Side-chain replacements in a minibinder against a Burkholderiales sigma 54 modulation protein

A largely helical site that mixes hydrophobic side chains with small polar and charged ones poses a problem of balance: a binder must cover the nonpolar surface without taking water from polar groups that it cannot pair. The target presenting this site is the sigma 54 modulation protein / ribosomal protein from Burkholderiales, possibly a single domain of it.

Target sequence: MTPTIIAKGIDASQALRDYIRDSVDSALDWTQDSIHFVTVRITDLNGPKGGKDKRCQIHLKLPGLPNVVVSEVSSSINSAIDRAVLRTSRVVSRVLARAKEIQPVNVPVLRRVAI

Starting minibinder, 94 residues: SSSSSGGGSSEEEKEAYSAYLSRHRYTLAGMENALVMVSDHPEAKRIIRSAMSEARSMARKVRKSPTLSTISRGKALFEKHKREFRKLKRALAQ

Structures and outcomes alike are computed, so each verdict rests on a predicted interface and not on an experiment.

At the start, binder helix 1 runs along the target from Tyr19 and Asp82 to Lys100, and side chains from all three binder helices gather around target Trp30. Each mutant is made from the parent, the best design at that point, and is compared with it.

1. A29E replaces binder Ala29 in helix 1, which only grazes target Ala27, Leu86 and Ser89. The mutant is predicted to bind worse, and alanine stays. The model finds no reliable arrangement for the complex, so new contacts cannot be assigned. A long, charged side chain may be hard to accommodate so near the target.

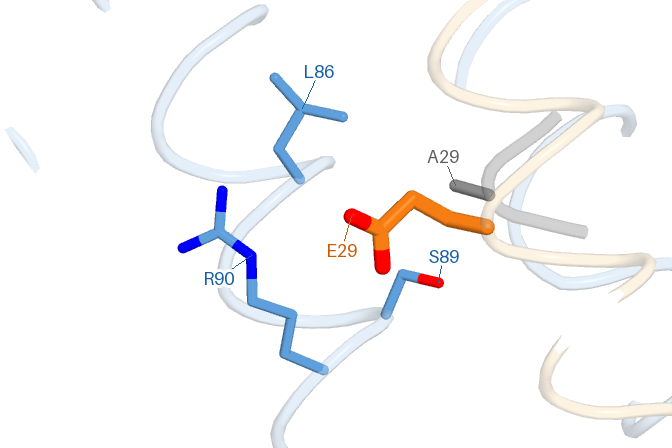
A29E, with the old side chain in gray, the new one in orange, and target Leu86, Ser89 and Arg90 in blue. These views use one predicted model apiece and draw its polar contacts as dashes; the text counts only contacts that most of the models share.

2. Y26F removes the hydroxyl of binder Tyr26 in helix 1, which lies against target Ser23, Ser26, Ala27, Asp82, Val85 and Leu86 and hydrogen bonds to Asp82. The replacement is predicted to improve binding greatly, and this mutant becomes the parent. Phe26 covers the same residues without the hydrogen bond, while a backbone bond to target Lys100 passes from binder Met37 to Val36. Burying the hydroxyl in this partly nonpolar patch probably costs more than its bond repays.

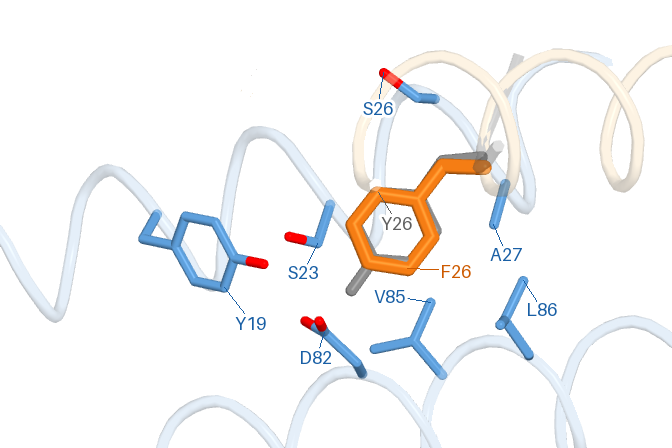
Y26F among target Tyr19, Ser23, Ser26, Ala27, Asp82, Val85 and Leu86.

3. D40W alters binder Asp40, a loop residue that forms a salt bridge with target Lys100. By the model, the mutant is less likely to bind, and it is set aside. The tryptophan merely brushes target Lys100 and Val113, apparently burying too little surface to make up for the lost charge pair.

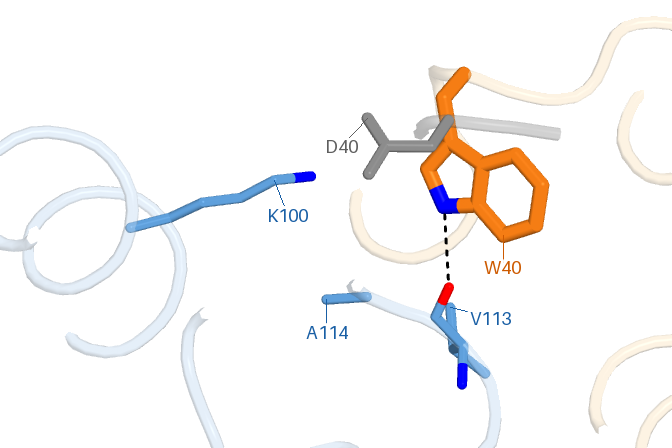
D40W near target Lys100, Val113 and Ala114.

4. S22N puts an amide in place of binder Ser22, which hydrogen bonds from helix 1 to target Asp82. Predicted binding is much worse, so serine remains. Asn22 bonds to both target Tyr19 and Asp82, but the binder settles differently and its Val36 loses the backbone bond to target Lys100. The added local bond may come at the expense of the fit farther along the helix.

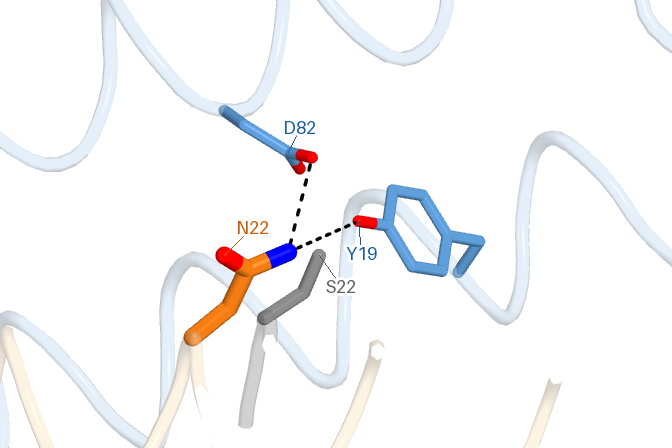
S22N with target Tyr19 and Asp82.

5. I48L exchanges binder Ile48, which rests against target Trp30 from helix 2, for its isomer. This is predicted to impair binding and is not kept. Leucine also touches Trp30, so the contacts do not explain the difference.

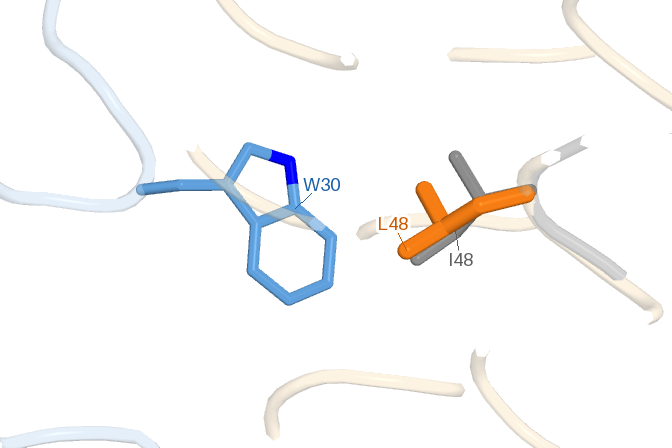
I48L beside target Trp30.

6. A34K places a long, basic side chain at binder Ala34, a helix 1 residue in contact with target Trp30. The mutant is predicted to bind about as well as the parent, which is retained. Lys34 keeps the Trp30 contact and forms a salt bridge with target Asp29. Elsewhere, binder Lys89 pairs with target Asp33 and binder Leu92 reaches Trp30, but binder Ile48 and Phe85 leave that ring, and Lys89 loses its bond to the target Asp29 backbone. The gains and losses seem to cancel.

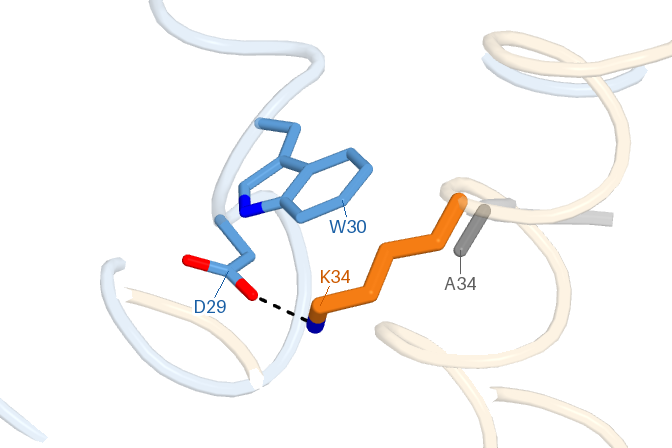
A34K with target Asp29 and Trp30.

7. G30E adds an acidic side chain at binder Gly30 in helix 1, which has only faint contact with target Ser26, Ala27, Trp30 and Ser89. The model makes this mutant far less likely to bind, and glycine stays. No dependable placement of the binder emerges. The helix plausibly passes too close to the target here to admit a glutamate.

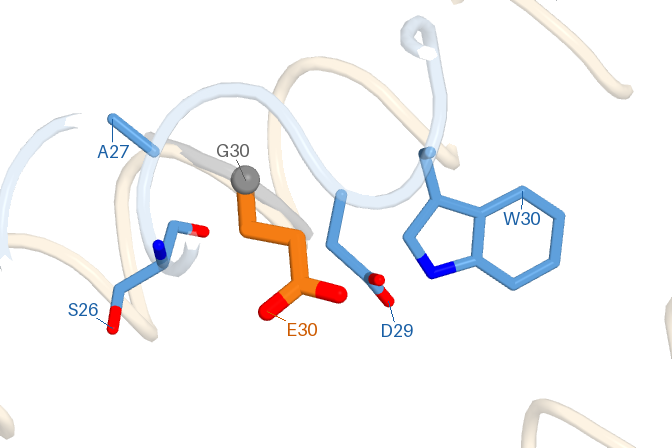
G30E near target Ser26, Ala27, Asp29 and Trp30.

8. V36F enlarges binder Val36 in helix 1, which touches target Ala97 and bonds through its backbone to target Lys100. The replacement is predicted to impair binding severely and is dropped. Phe36 lies against Ala97 and Lys100, and binder Leu92 gains contact with target Trp30, but the backbone bond is absent. The bulky ring may prevent the close approach that this bond requires.

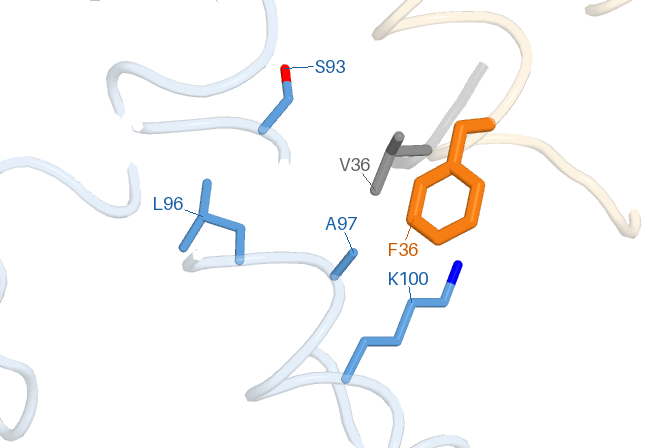
V36F with target Ser93, Leu96, Ala97 and Lys100.

9. V36E introduces a charge at the same binder valine, next to target Ala97 and Lys100. This mutant is predicted to bind far worse, leaving the parent in place. Glu36 hydrogen bonds to target Ser93 instead of making the valine's contacts. Binder Phe26 also loses target Ala27, and binder Lys89 its bond to the target Asp29 backbone. Together with the phenylalanine result, this suggests that the position needs a side chain both compact and nonpolar.

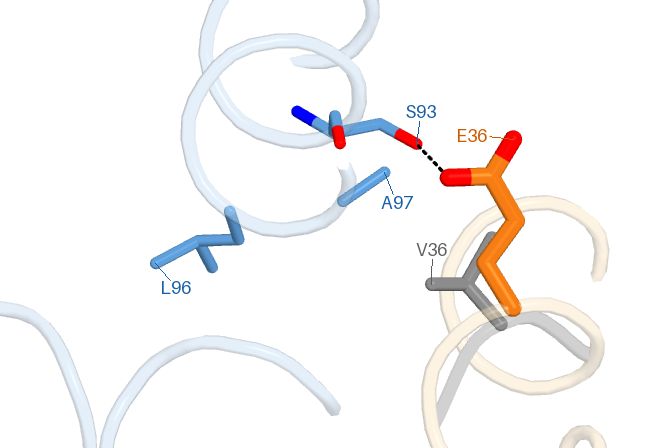
V36E with target Ser93, Leu96 and Ala97.

10. A34G removes the methyl group of binder Ala34, which sits against target Trp30. The mutant is more likely to bind, by the model, and is carried forward as the parent. Gly34 has little contact with the ring, and no new interaction accounts for the gain. The extra room may let Trp30 settle better among the other binder side chains, although the neutral result with lysine shows that size alone does not decide the matter.

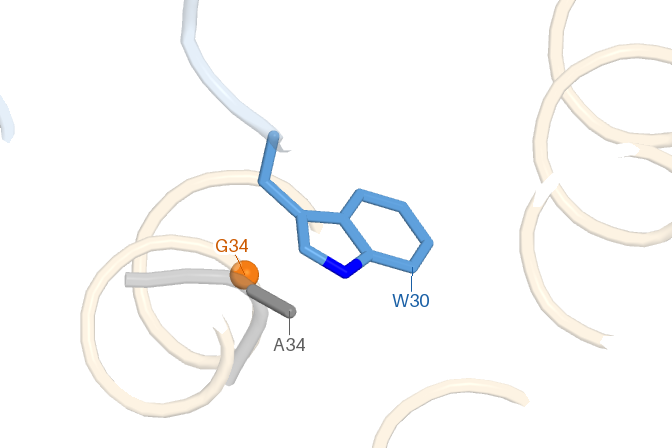
A34G beside target Trp30.

11. E32D shortens binder Glu32, a helix 1 residue with no persistent contact with the target. Predicted binding is essentially unchanged, and glutamate is kept. Aspartate likewise finds no lasting partner, as might be expected of a replacement that preserves charge outside the contact surface.

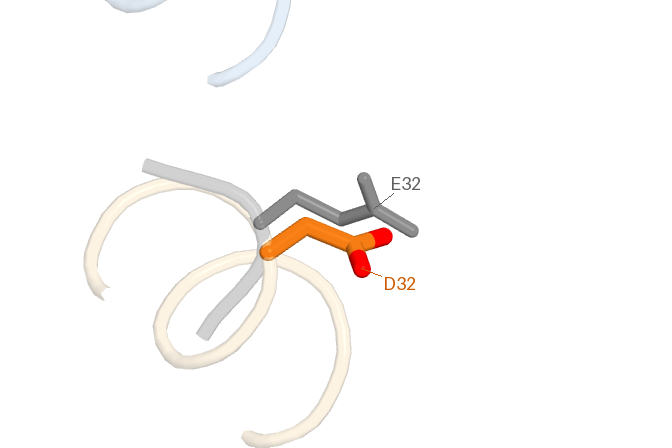
E32D, with no target residue near enough to be drawn.

12. S22Y puts an aromatic ring at binder Ser22, the hydrogen bond partner of target Asp82. The mutant is predicted to bind worse and is not taken further. Tyr22 leans on Asp82 without bonding to it. Since asparagine also fares badly, the position probably suits a donor small enough to reach the carboxylate without crowding it.

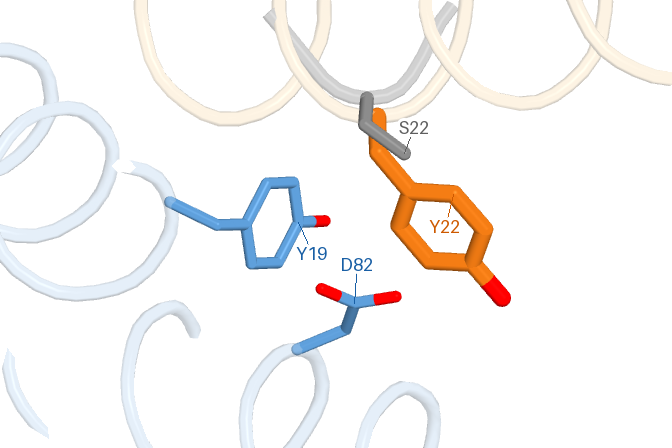
S22Y with target Tyr19 and Asp82.

13. F26Y returns the hydroxyl to binder Phe26, which in this parent contacts target Ser23, Ala27, Asp82, Val85 and Leu86. The reversal is predicted to impair binding, so phenylalanine stays. Tyr26 hydrogen bonds to target Tyr19 and Asp82 but no longer touches Ala27. The preference for phenylalanine thus holds in a second background, supporting the inference that these bonds do not repay the cost of burying a polar group.

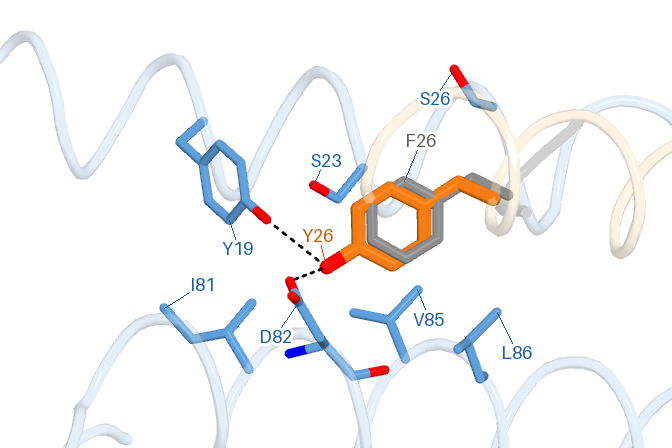
F26Y among target Tyr19, Ser23, Ser26, Ile81, Asp82, Val85 and Leu86.

14. K89R changes binder Lys89 in helix 3, which lies along target Asp29 and Trp30, forming a salt bridge with Asp29 and a hydrogen bond to its backbone. By the model, binding is about as likely as before, and lysine is retained. Arg89 keeps the salt bridge and the Trp30 contact, though not the backbone bond. A positive charge on a long side chain appears to be the important feature.

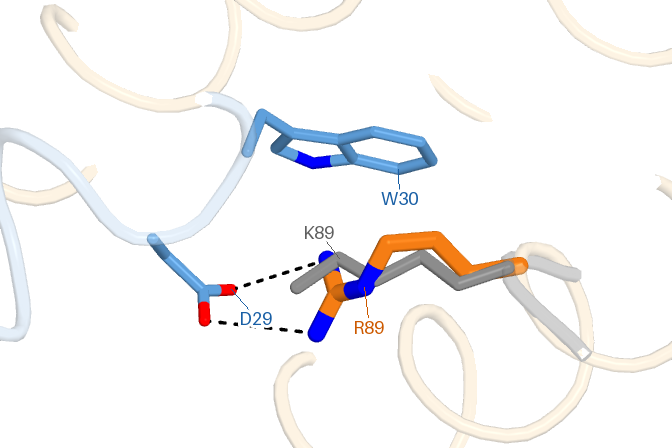
K89R with target Asp29 and Trp30.

15. A29D places a short acidic side chain at binder Ala29, whose backbone now hydrogen bonds to target Ser89. The mutant is predicted to bind much worse and is discarded. Asp29 of the binder touches target Leu86 and Arg90 and forms a salt bridge with the latter, but the bond to Ser89 is gone. Both acids tried here are unfavorable, perhaps because stripping water from a carboxylate beside Leu86 costs more than a charge pair can return.

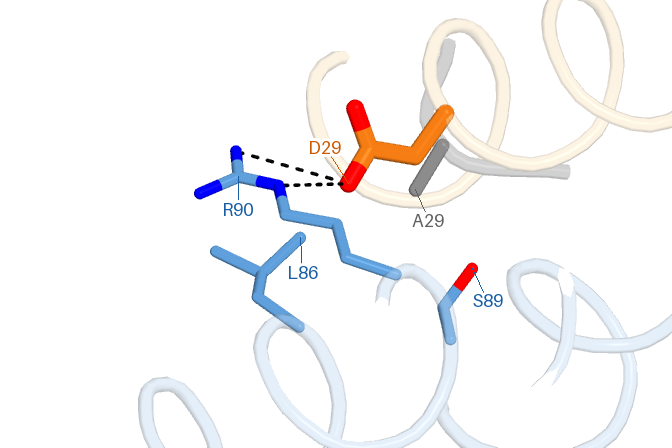
A29D near target Leu86, Ser89 and Arg90.

16. G30L adds a branched hydrophobic side chain at binder Gly30, which just skims target Ser26, Ala27, Trp30 and Ser89. The replacement is predicted to impair binding strongly, and the parent stands. Leu30 meets target Ser26, Ala27 and Leu86, and the binder moves on the target. Binder Arg23 gains target Tyr19 and Ser23, and binder Ala29 gains Leu86, whereas binder Asn33 and Val36 lose target Thr31 and Leu96, respectively. With both leucine and glutamate strongly disfavored, lack of space is the likely cause.

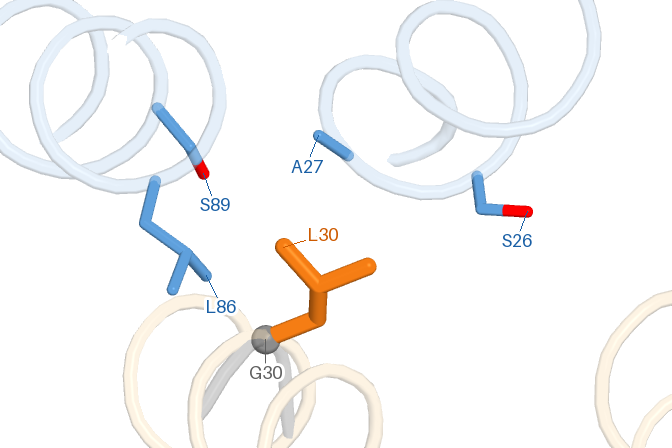
G30L, with the old binder superimposed on the new pose, near target Ser26, Ala27, Leu86 and Ser89.

17. N33M replaces binder Asn33 in helix 1, which touches target Thr31 and Ser93 and hydrogen bonds to target Ser89. This mutant is predicted to bind better and becomes the parent. Met33 contacts target Leu28, Thr31, Ser89 and Val92, and binder Met37 gains target Val113. The flexible, nonpolar side chain seems to reach hydrophobic surface at Leu28 and Val92 that is worth more than the amide's hydrogen bond.

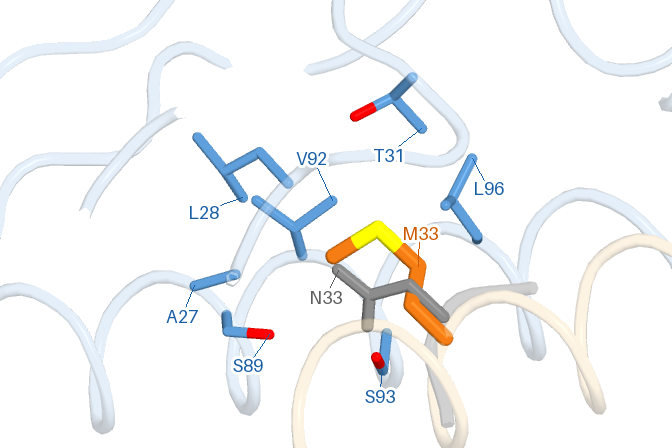
N33M among target Ala27, Leu28, Thr31, Ser89, Val92, Ser93 and Leu96.

18. K89N substitutes a short, neutral amide for binder Lys89, which touches target Trp30 and engages both the carboxylate and the backbone of target Asp29. The model finds the mutant less likely to bind, and lysine stays. Asn89 retains only the Trp30 contact. Loss of the Asp29 interactions probably outweighs a salt bridge gained between binder Asp40 and target Lys100, consistent with the tolerance for arginine.

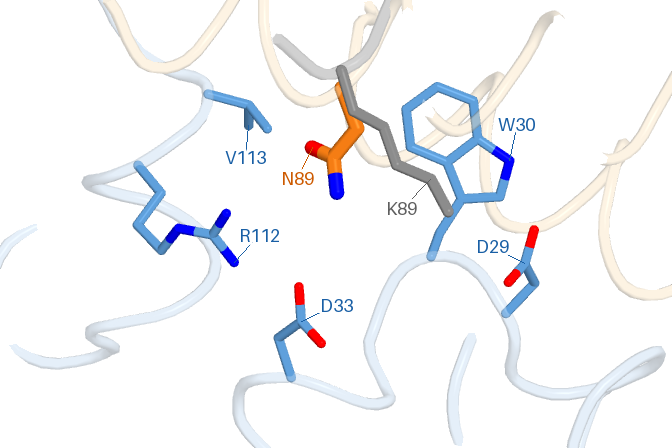
K89N with target Asp29, Trp30, Asp33, Arg112 and Val113.

19. A93V enlarges binder Ala93 at the end of helix 3, in marginal contact with target Arg112 and Ile115. No appreciable change in binding is predicted, and alanine is kept. Val93 rests against Arg112, but this peripheral contact is presumably too exposed to contribute much.

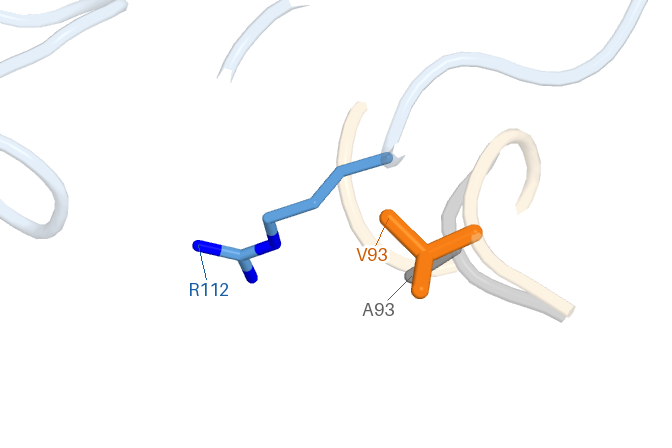
A93V beside target Arg112.

The best design overall is Y26F+N33M+A34G. It is predicted to bind far better than the starting minibinder, and its interface is modelled with confidence.

Final sequence: SSSSSGGGSSEEEKEAYSAYLSRHRFTLAGMEMGLVMVSDHPEAKRIIRSAMSEARSMARKVRKSPTLSTISRGKALFEKHKREFRKLKRALAQ

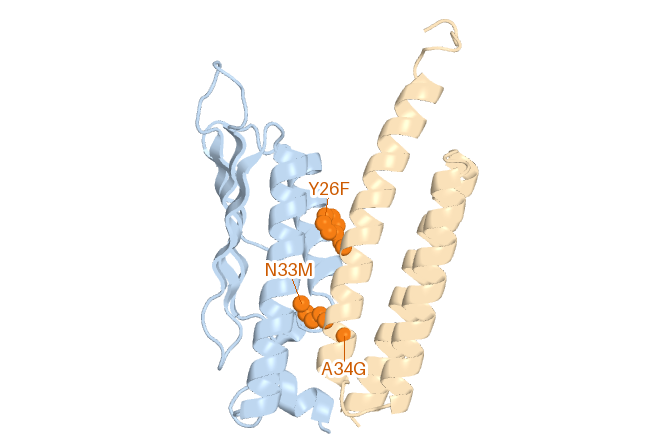
The whole final complex, with the target in pale blue, the binder in pale orange and the side chains that differ from the start as orange spheres.

The predictions favor a binder whose helix 1 presents a close-fitting, largely nonpolar face. Phenylalanine at position 26 covers the patch around target Val85 and Leu86, methionine at 33 reaches target Leu28 and Val92, and a compact valine at 36 meets target Leu96 and Ala97 while its backbone bonds to target Lys100. Target Trp30 is enclosed by binder Met37, Val38, Ile48, Phe85, Leu88 and Leu92, with isoleucine preferred to leucine at 48 and glycine the best residue tried at 34. The favored polar contacts flank this core: binder Ser22 with target Asp82, binder Ser39 and, in some models, Asp40 with target Lys100, and a long, basic residue at binder position 89 with target Asp29.

The predictions disfavor acids at binder positions 29, 30 and 36, larger side chains at 22, 30 and 36, a ring hydroxyl at 26, tryptophan at 40 and a short, neutral amide at 89. Conservative replacements at 32 and 93 make little difference. On this target, an added hydrogen bond or salt bridge is not expected to help if it disturbs the fit of helix 1 or the enclosure of target Trp30.